Q: The target is an archaeal RNA-binding protein, or possibly one domain of it: MRGARKMRIARRMASQSPTIRIGKAGITQGLVDEVSKQLDKRRVVKLRVLKSFLAEKTVEDVAADLARKTGSTLVEVRGHTFVLYRRRRLARRSK

The starting minibinder is: DENEDEEEVLFTLTPISEKTGRRVRRYFYVRESIVRRIERESENFLAGLLDYLHDNYEGFLEQ

In silico complex, binder last:
Amino acid sequence: MRGARKMRIARRMASQSPTIRIGKAGITQGLVDEVSKQLDKRRVVKLRVLKSFLAEKTVEDVAADLARKTGSTLVEVRGHTFVLYRRRRLARRSK
Amino acid sequence: DENEDEEEVLFTLTPISEKTGRRVRRYFYVRESIVRRIERESENFLAGLLDYLHDNYEGFLEQ
Repeated sequence: MRGARKMRIARRMASQSPTIRIGKAGITQGLVDEVSKQLDKRRVVKLRVLKSFLAEKTVEDVAADLARKTGSTLVEVRGHTFVLYRRRRLARRSK
Repeated sequence: DENEDEEEVLFTLTPISEKTGRRVRRYFYVRESIVRRIERESENFLAGLLDYLHDNYEGFLEQ
């Protein structure tokens, strides 16, 4: 059987992403704007849902909601964290 | 298959199934040469890998 190297590669990728925290205020417009900006820049964003917010919603619900609001794709859920992905957009810029 | 000349790297993802709302483990085998190319060409490896999977696996994140 061929050995898998998934653990090394997956852990490296996770550790390279900045983590945005979602606390008691939940998914605010400010959070959506920040996540969308990071998705434009990095295309991949890792988020952590703090326990203070989990009393009302599961990580799954939070992740799905934020993905819809940012127009991104939920690719990973682990513990209280999740990863969003969005393909690069060719936006009109001053230049 | 003992003549394959290239190892594969296994990638796993755990998205949410739209049908069930539950976590679902997905598995993708990618040839090592492709992994190395993504590493060379991408500023963010995970983004590059996800782009490759999106472009090469129909229904990539549909559950």

A: All structures and outcomes here come from computer prediction, with nothing measured in the lab.

Q: What happens with R23L and E39W together?

A: The modelled interface deteriorates. On the binder's second strand, Arg23 forms a salt bridge with target Glu60 and a hydrogen bond to the Gly79 backbone. Leucine rests against target Glu60 and Val77 but can make neither bond. Trp39, in the first helix, leans on target Arg12, which glutamate only grazes. The lost bonds are a plausible cause, though the swaps are not separated.

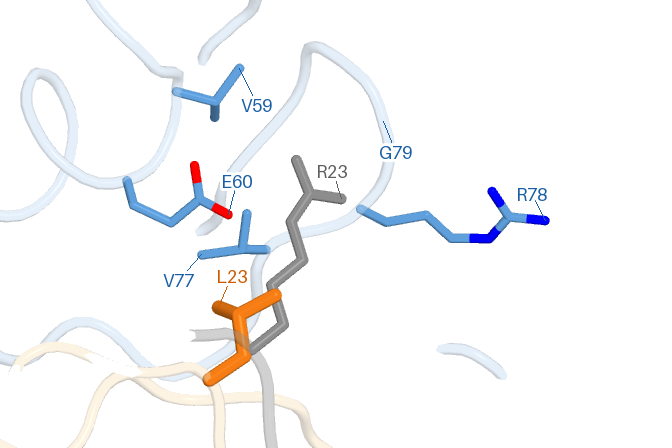
R23L near target Glu60, Val77 and Gly79, with the old side chain gray, the new one orange and target residues blue. These views use one predicted model apiece and draw its polar contacts as dashes; the description keeps to bonds found in a majority of the models.

Q: And F11W with D51V?

A: This design ranks far lower, and the model cannot place it reliably. In the starting design, Phe11 on the first strand lies against target Ile9, while Asp51 in the second helix pairs with target Arg43 and hydrogen-bonds to Tyr85. Added bulk, lost charge or both could be responsible.

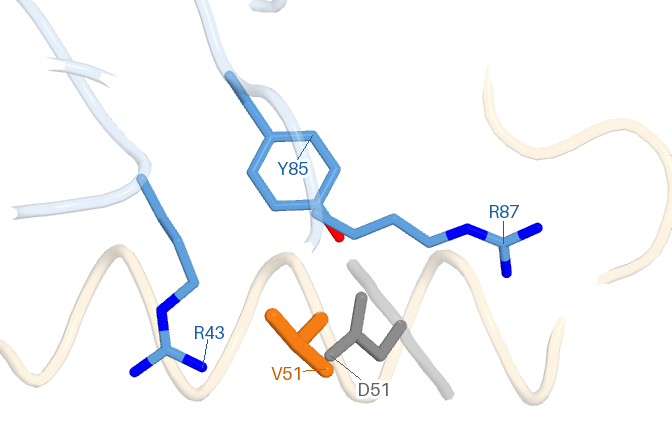
D51V with target Arg43, Tyr85 and Arg87.

Q: What does L61A do?

A: The modelled interface improves. Leu61, in the binder's tail, sits on target Thr73 and Val75, whereas alanine just brushes Thr73. The binder shifts, bringing its Glu7, Val9 and Tyr29 against target Lys6, Arg8 and Met7, respectively. A smaller side chain may let it settle differently. This design becomes the parent, the basis for further swaps.

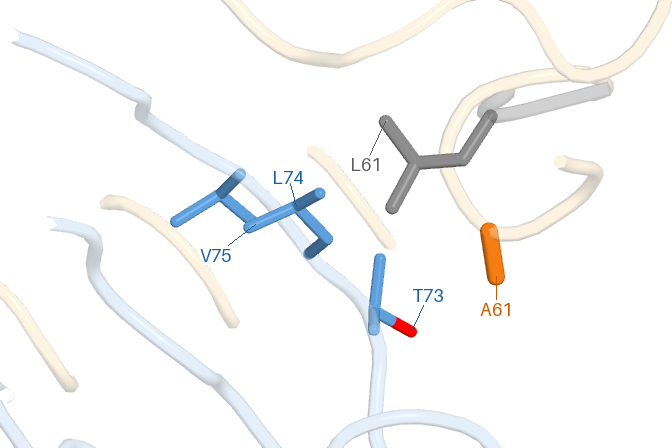
L61A beside target Thr73, Leu74 and Val75.

Q: How does T14I fare on that parent?

A: It is less likely to bind, by the model. Either residue at this first-strand position bonds through the backbone with target Glu76 and Val77. Elsewhere, binder His54 gains a hydrogen bond to target Arg87, but binder Arg23 loses its bond to target Gly79. The unchanged local contacts leave the decline unexplained.

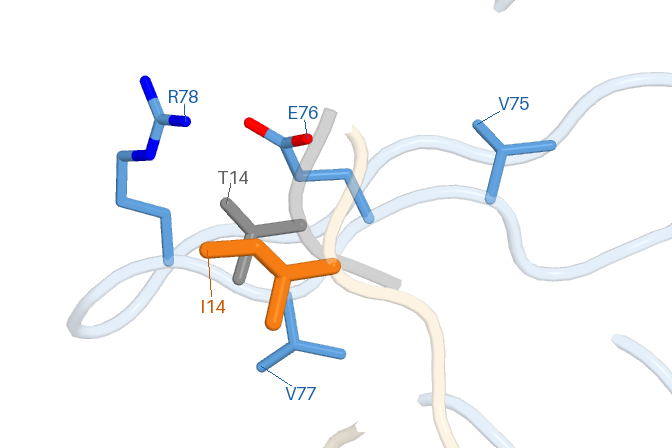
T14I alongside target Val75 through Arg78.

Q: What about H54Y, in the second helix?

A: The ranking is about the same. Tyrosine lies against target Tyr85 and Arg87 as histidine does, so either polar ring seems acceptable. The parent keeps histidine.

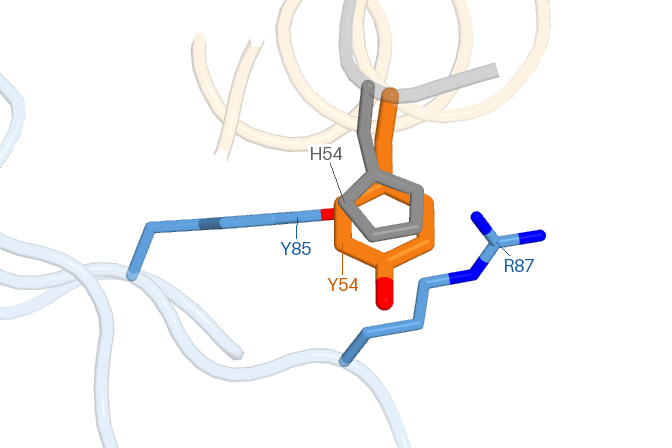
H54Y with target Tyr85 and Arg87.

Q: And D51L?

A: The design ranks far lower, with no dependable bound arrangement. In the parent, Asp51 forms salt bridges with target Arg43 and Arg87 and a hydrogen bond to Tyr85. Leucine offers neither charge nor a side-chain hydrogen bond, which probably suits this basic patch poorly.

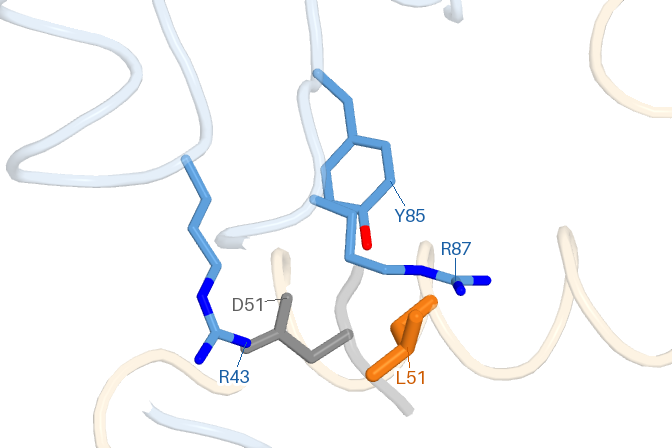
D51L with target Arg43, Tyr85 and Arg87.

Q: Does E7Q change anything?

A: The modelled interface holds roughly steady. Glu7, in the binder's opening loop, rests on target Lys6, while glutamine only skims Arg5. This charge appears dispensable, and the parent stands.

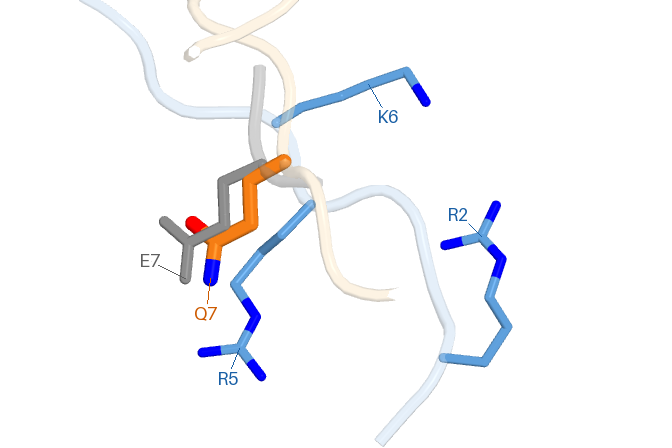
E7Q near target Arg2, Arg5 and Lys6.

Q: The next step combines A47W and Q63Y.

A: The pair is expected to reduce affinity. Ala47, in the second helix, nestles against target Arg43 and Val44. Tryptophan instead lies on Arg42 and Arg43, bonding to the Arg42 backbone, and the binder shifts. At the binder's end, Gln63 grazes target Thr73 and Leu74, while tyrosine finds no lasting partner. Tryptophan may be too large, but neither swap is isolated.

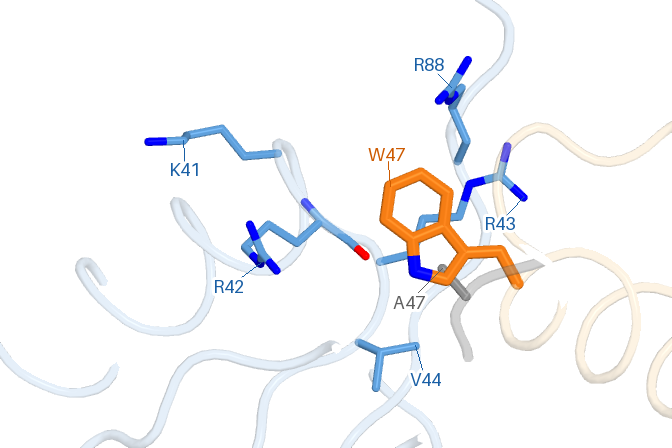
A47W beside target Arg42, Arg43 and Val44.

Q: What comes of F11D?

A: The modelled interface deteriorates sharply. Phe11 only lightly touches target Ala10 and Arg11 in this parent, and aspartate barely reaches Lys6. The binder moves, and its Thr14 loses the backbone bond to target Glu76. Such faint contacts explain little, though aspartate is generally a poor strand former and might unsettle the binder's sheet.

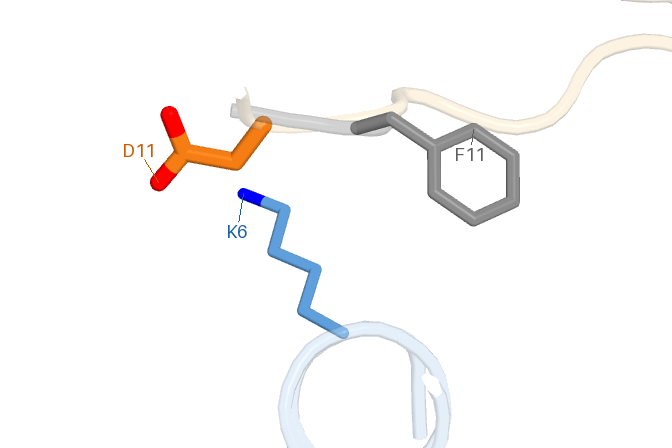
F11D near target Lys6, with the old binder laid onto the new pose.

Q: And D51N?

A: By the model, it is far less likely to bind. Asparagine is close to aspartate in size and hydrogen-bonds to target Tyr85 and Arg87, but the salt bridges to Arg43 and Arg87 vanish. That suggests the negative charge itself matters.

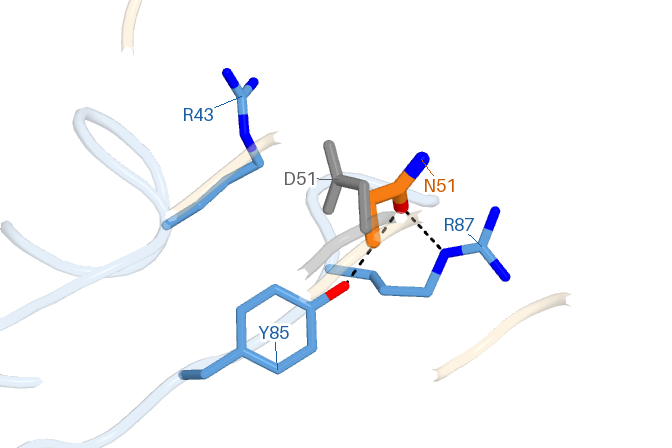
D51N with target Arg43, Tyr85 and Arg87.

Q: How does A47V compare?

A: It is expected to enhance affinity. Valine keeps alanine's contacts with target Arg43 and Val44, perhaps filling the space more snugly. As the binder shifts, the contacts gained with L61A give way to backbone bonds from binder Glu8 and Leu10 to target Arg5, and a salt bridge between Glu8 and target Arg2. Similar backbone pairing appears in the A47W design, so it alone does not ensure a gain. A47V joins L61A in the parent.

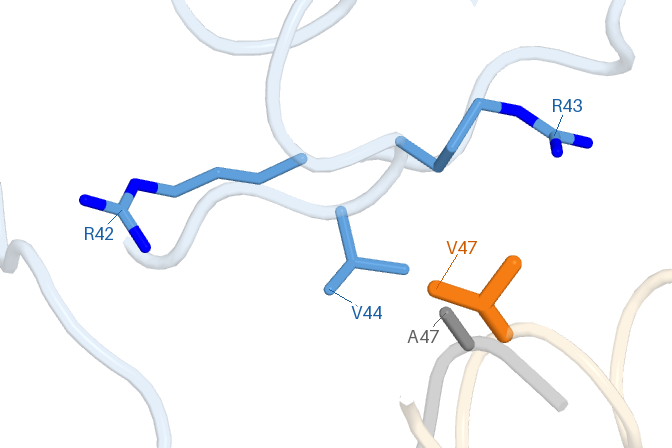
A47V beside target Arg42, Arg43 and Val44.

Q: What about P15R with F28Y?

A: The design ranks higher, and both swaps enter the parent. On the first strand, Arg15 retains proline's contact with target Val75 and adds a hydrogen bond to the Leu74 backbone. Position 28, on the second strand, has no persistent target contact with either ring. Binder Asp51 also gains a backbone bond with target Tyr85. Replacing proline may help the strand, but the credit belongs to the pair.

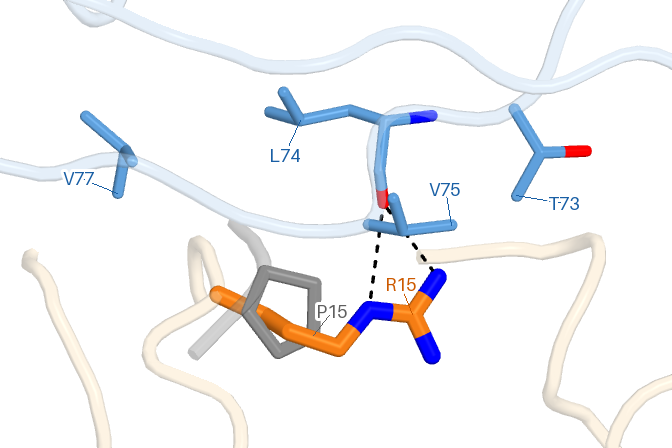
P15R with target Thr73, Leu74, Val75 and Val77.

Q: What does D51Y do to this parent?

A: The modelled interface deteriorates. Tyrosine lies against target Arg43, Tyr85 and Arg87, but gives up aspartate's salt bridges and hydrogen bonds. Its ring apparently replaces only part of what the charge provides.

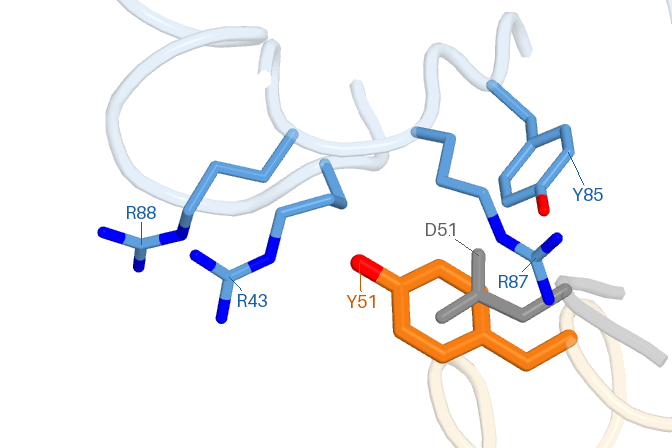
D51Y among target Arg43, Tyr85, Arg87 and Arg88.

Q: And L13R together with Y29R?

A: The model rates binding as less likely. Leu13, on the first strand, covers target Ile9, while arginine turns to Val75 and the Leu74 backbone. Tyr29, on the second, rests on target Met1 and Ala4, where arginine holds no stable contact. Binder Thr14 also trades its backbone bonds with target Glu76 and Val77 for pairing with Val75. Lost hydrophobic contact or altered pairing could matter, and neither swap can be singled out.

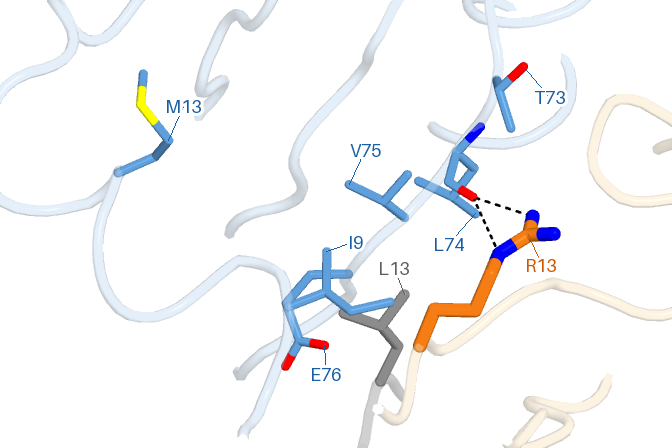
L13R with target Ile9, Met13 and Thr73 through Glu76.

Q: How does H54F turn out?

A: It ranks lower. Phenylalanine keeps histidine's contacts with target Tyr85 and Arg87 and reaches Thr73, but binder Glu8 and Glu32 lose their bonds to target Arg5. Since tyrosine is tolerated, a polar group on the ring may help, although that comparison involves an earlier parent.

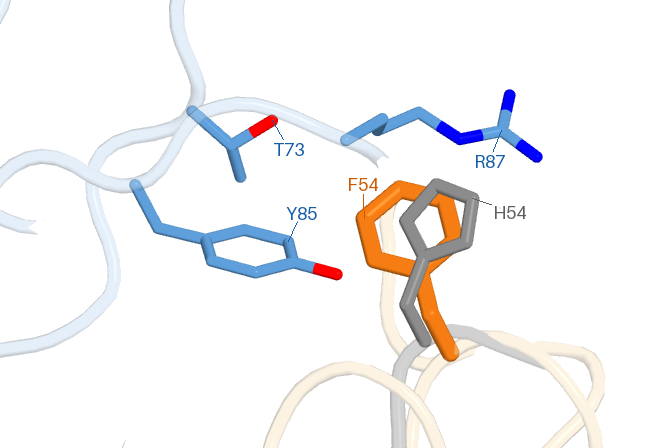
H54F with target Thr73, Tyr85 and Arg87.

Q: What about L50I, in the second helix?

A: The swap is expected to reduce affinity. Both side chains touch target Val75 and Tyr85, but the binder shifts, and its Glu8 and Val9 lose contact with target Arg5. Isoleucine branches closer to the backbone and may fit this hydrophobic spot less well.

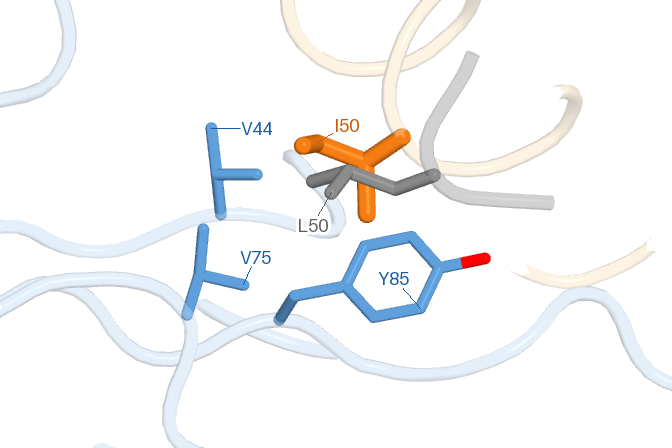
L50I with target Val44, Val75 and Tyr85.

Q: And F60L?

A: The modelled interface deteriorates. Phe60, in the binder's tail, lies across target Thr73 and Val75, which leucine hardly reaches. The larger ring seems needed to cover them.

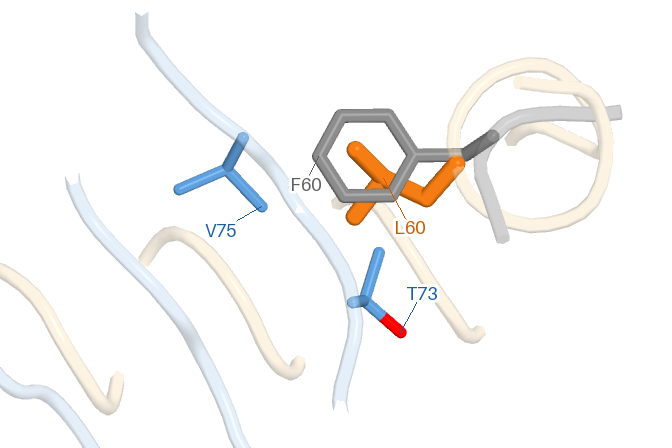
F60L beside target Thr73 and Val75.

Q: What happens with V47A?

A: The design ranks far lower. Valine sits firmly on target Arg43 and Val44, whereas the restored alanine only grazes them and their neighbors. Binder Leu10 and Phe11 also lose their hold on target Met7. Valine's extra bulk may steady the whole arrangement.

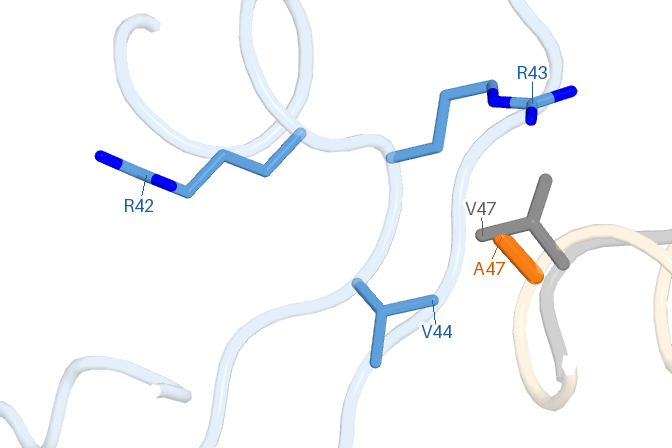
V47A beside target Arg42, Arg43 and Val44.

Q: And L50Q?

A: Binding becomes far less likely by the model, which finds no reliable placement. Leucine's contact with target Val75 and Tyr85 is hydrophobic, and a polar amide is probably costly to bury there.

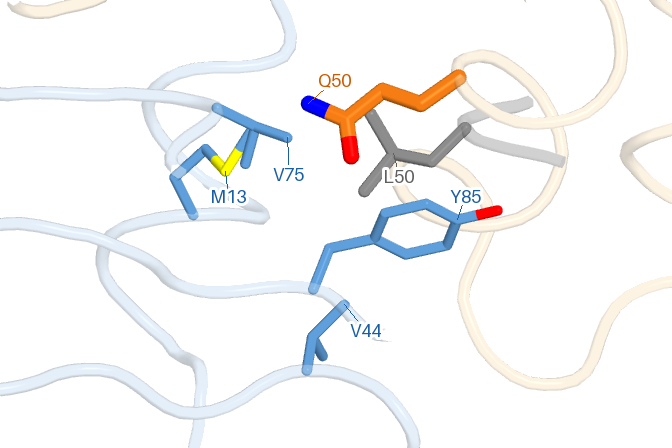
L50Q near target Met13, Val44, Val75 and Tyr85, with the variant laid onto the parent's pose.

Q: Which design is best overall?

A: The one carrying L61A, A47V, P15R and F28Y. It ranks far above the start, and its interface is predicted with confidence: DENEDEEEVLFTLTRISEKTGRRVRRYYYVRESIVRRIERESENFLVGLLDYLHDNYEGFAEQ

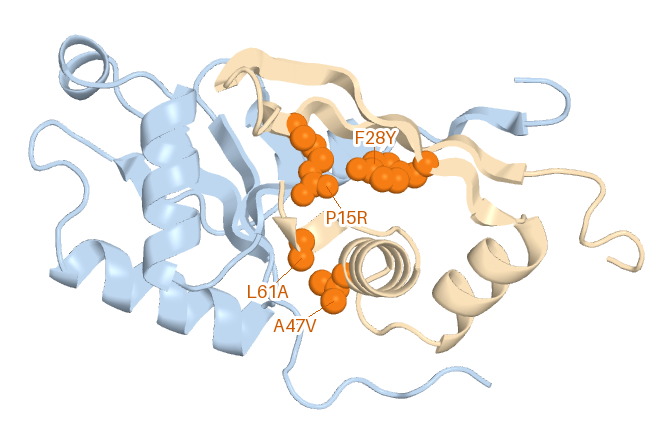
The final complex, with the target pale blue, the binder pale orange and side chains that differ from the start as orange spheres.

Q: What does this target want from a binder?

A: The predictions favor a first strand that pairs with two stretches of target backbone: binder Glu8 and Leu10 with Arg5 and Met7, and binder Thr14 with Glu76 and Val77. Hydrophobic binder Phe11 and Leu13 cover target Ile9, and binder Ile16 meets target Leu74 and Val77. Arg15 and Tyr28 are favored as a pair, while binder Arg23 supplies a positive partner for target Glu60.

On the second helix, they favor aspartate at 51 for target Arg43 and Arg87, valine at 47 against Arg43 and Val44, leucine at 50 against Val75 and Tyr85, and a polar ring at 54. The tail does best with phenylalanine at 60 and a small alanine at 61.

The model argues most strongly against neutralizing 51, making 50 polar, shrinking 47 or putting aspartate at 11. Isoleucine at 14 or 50 and phenylalanine at 54 also rank lower, so keeping the same local contacts does not guarantee the same predicted binding.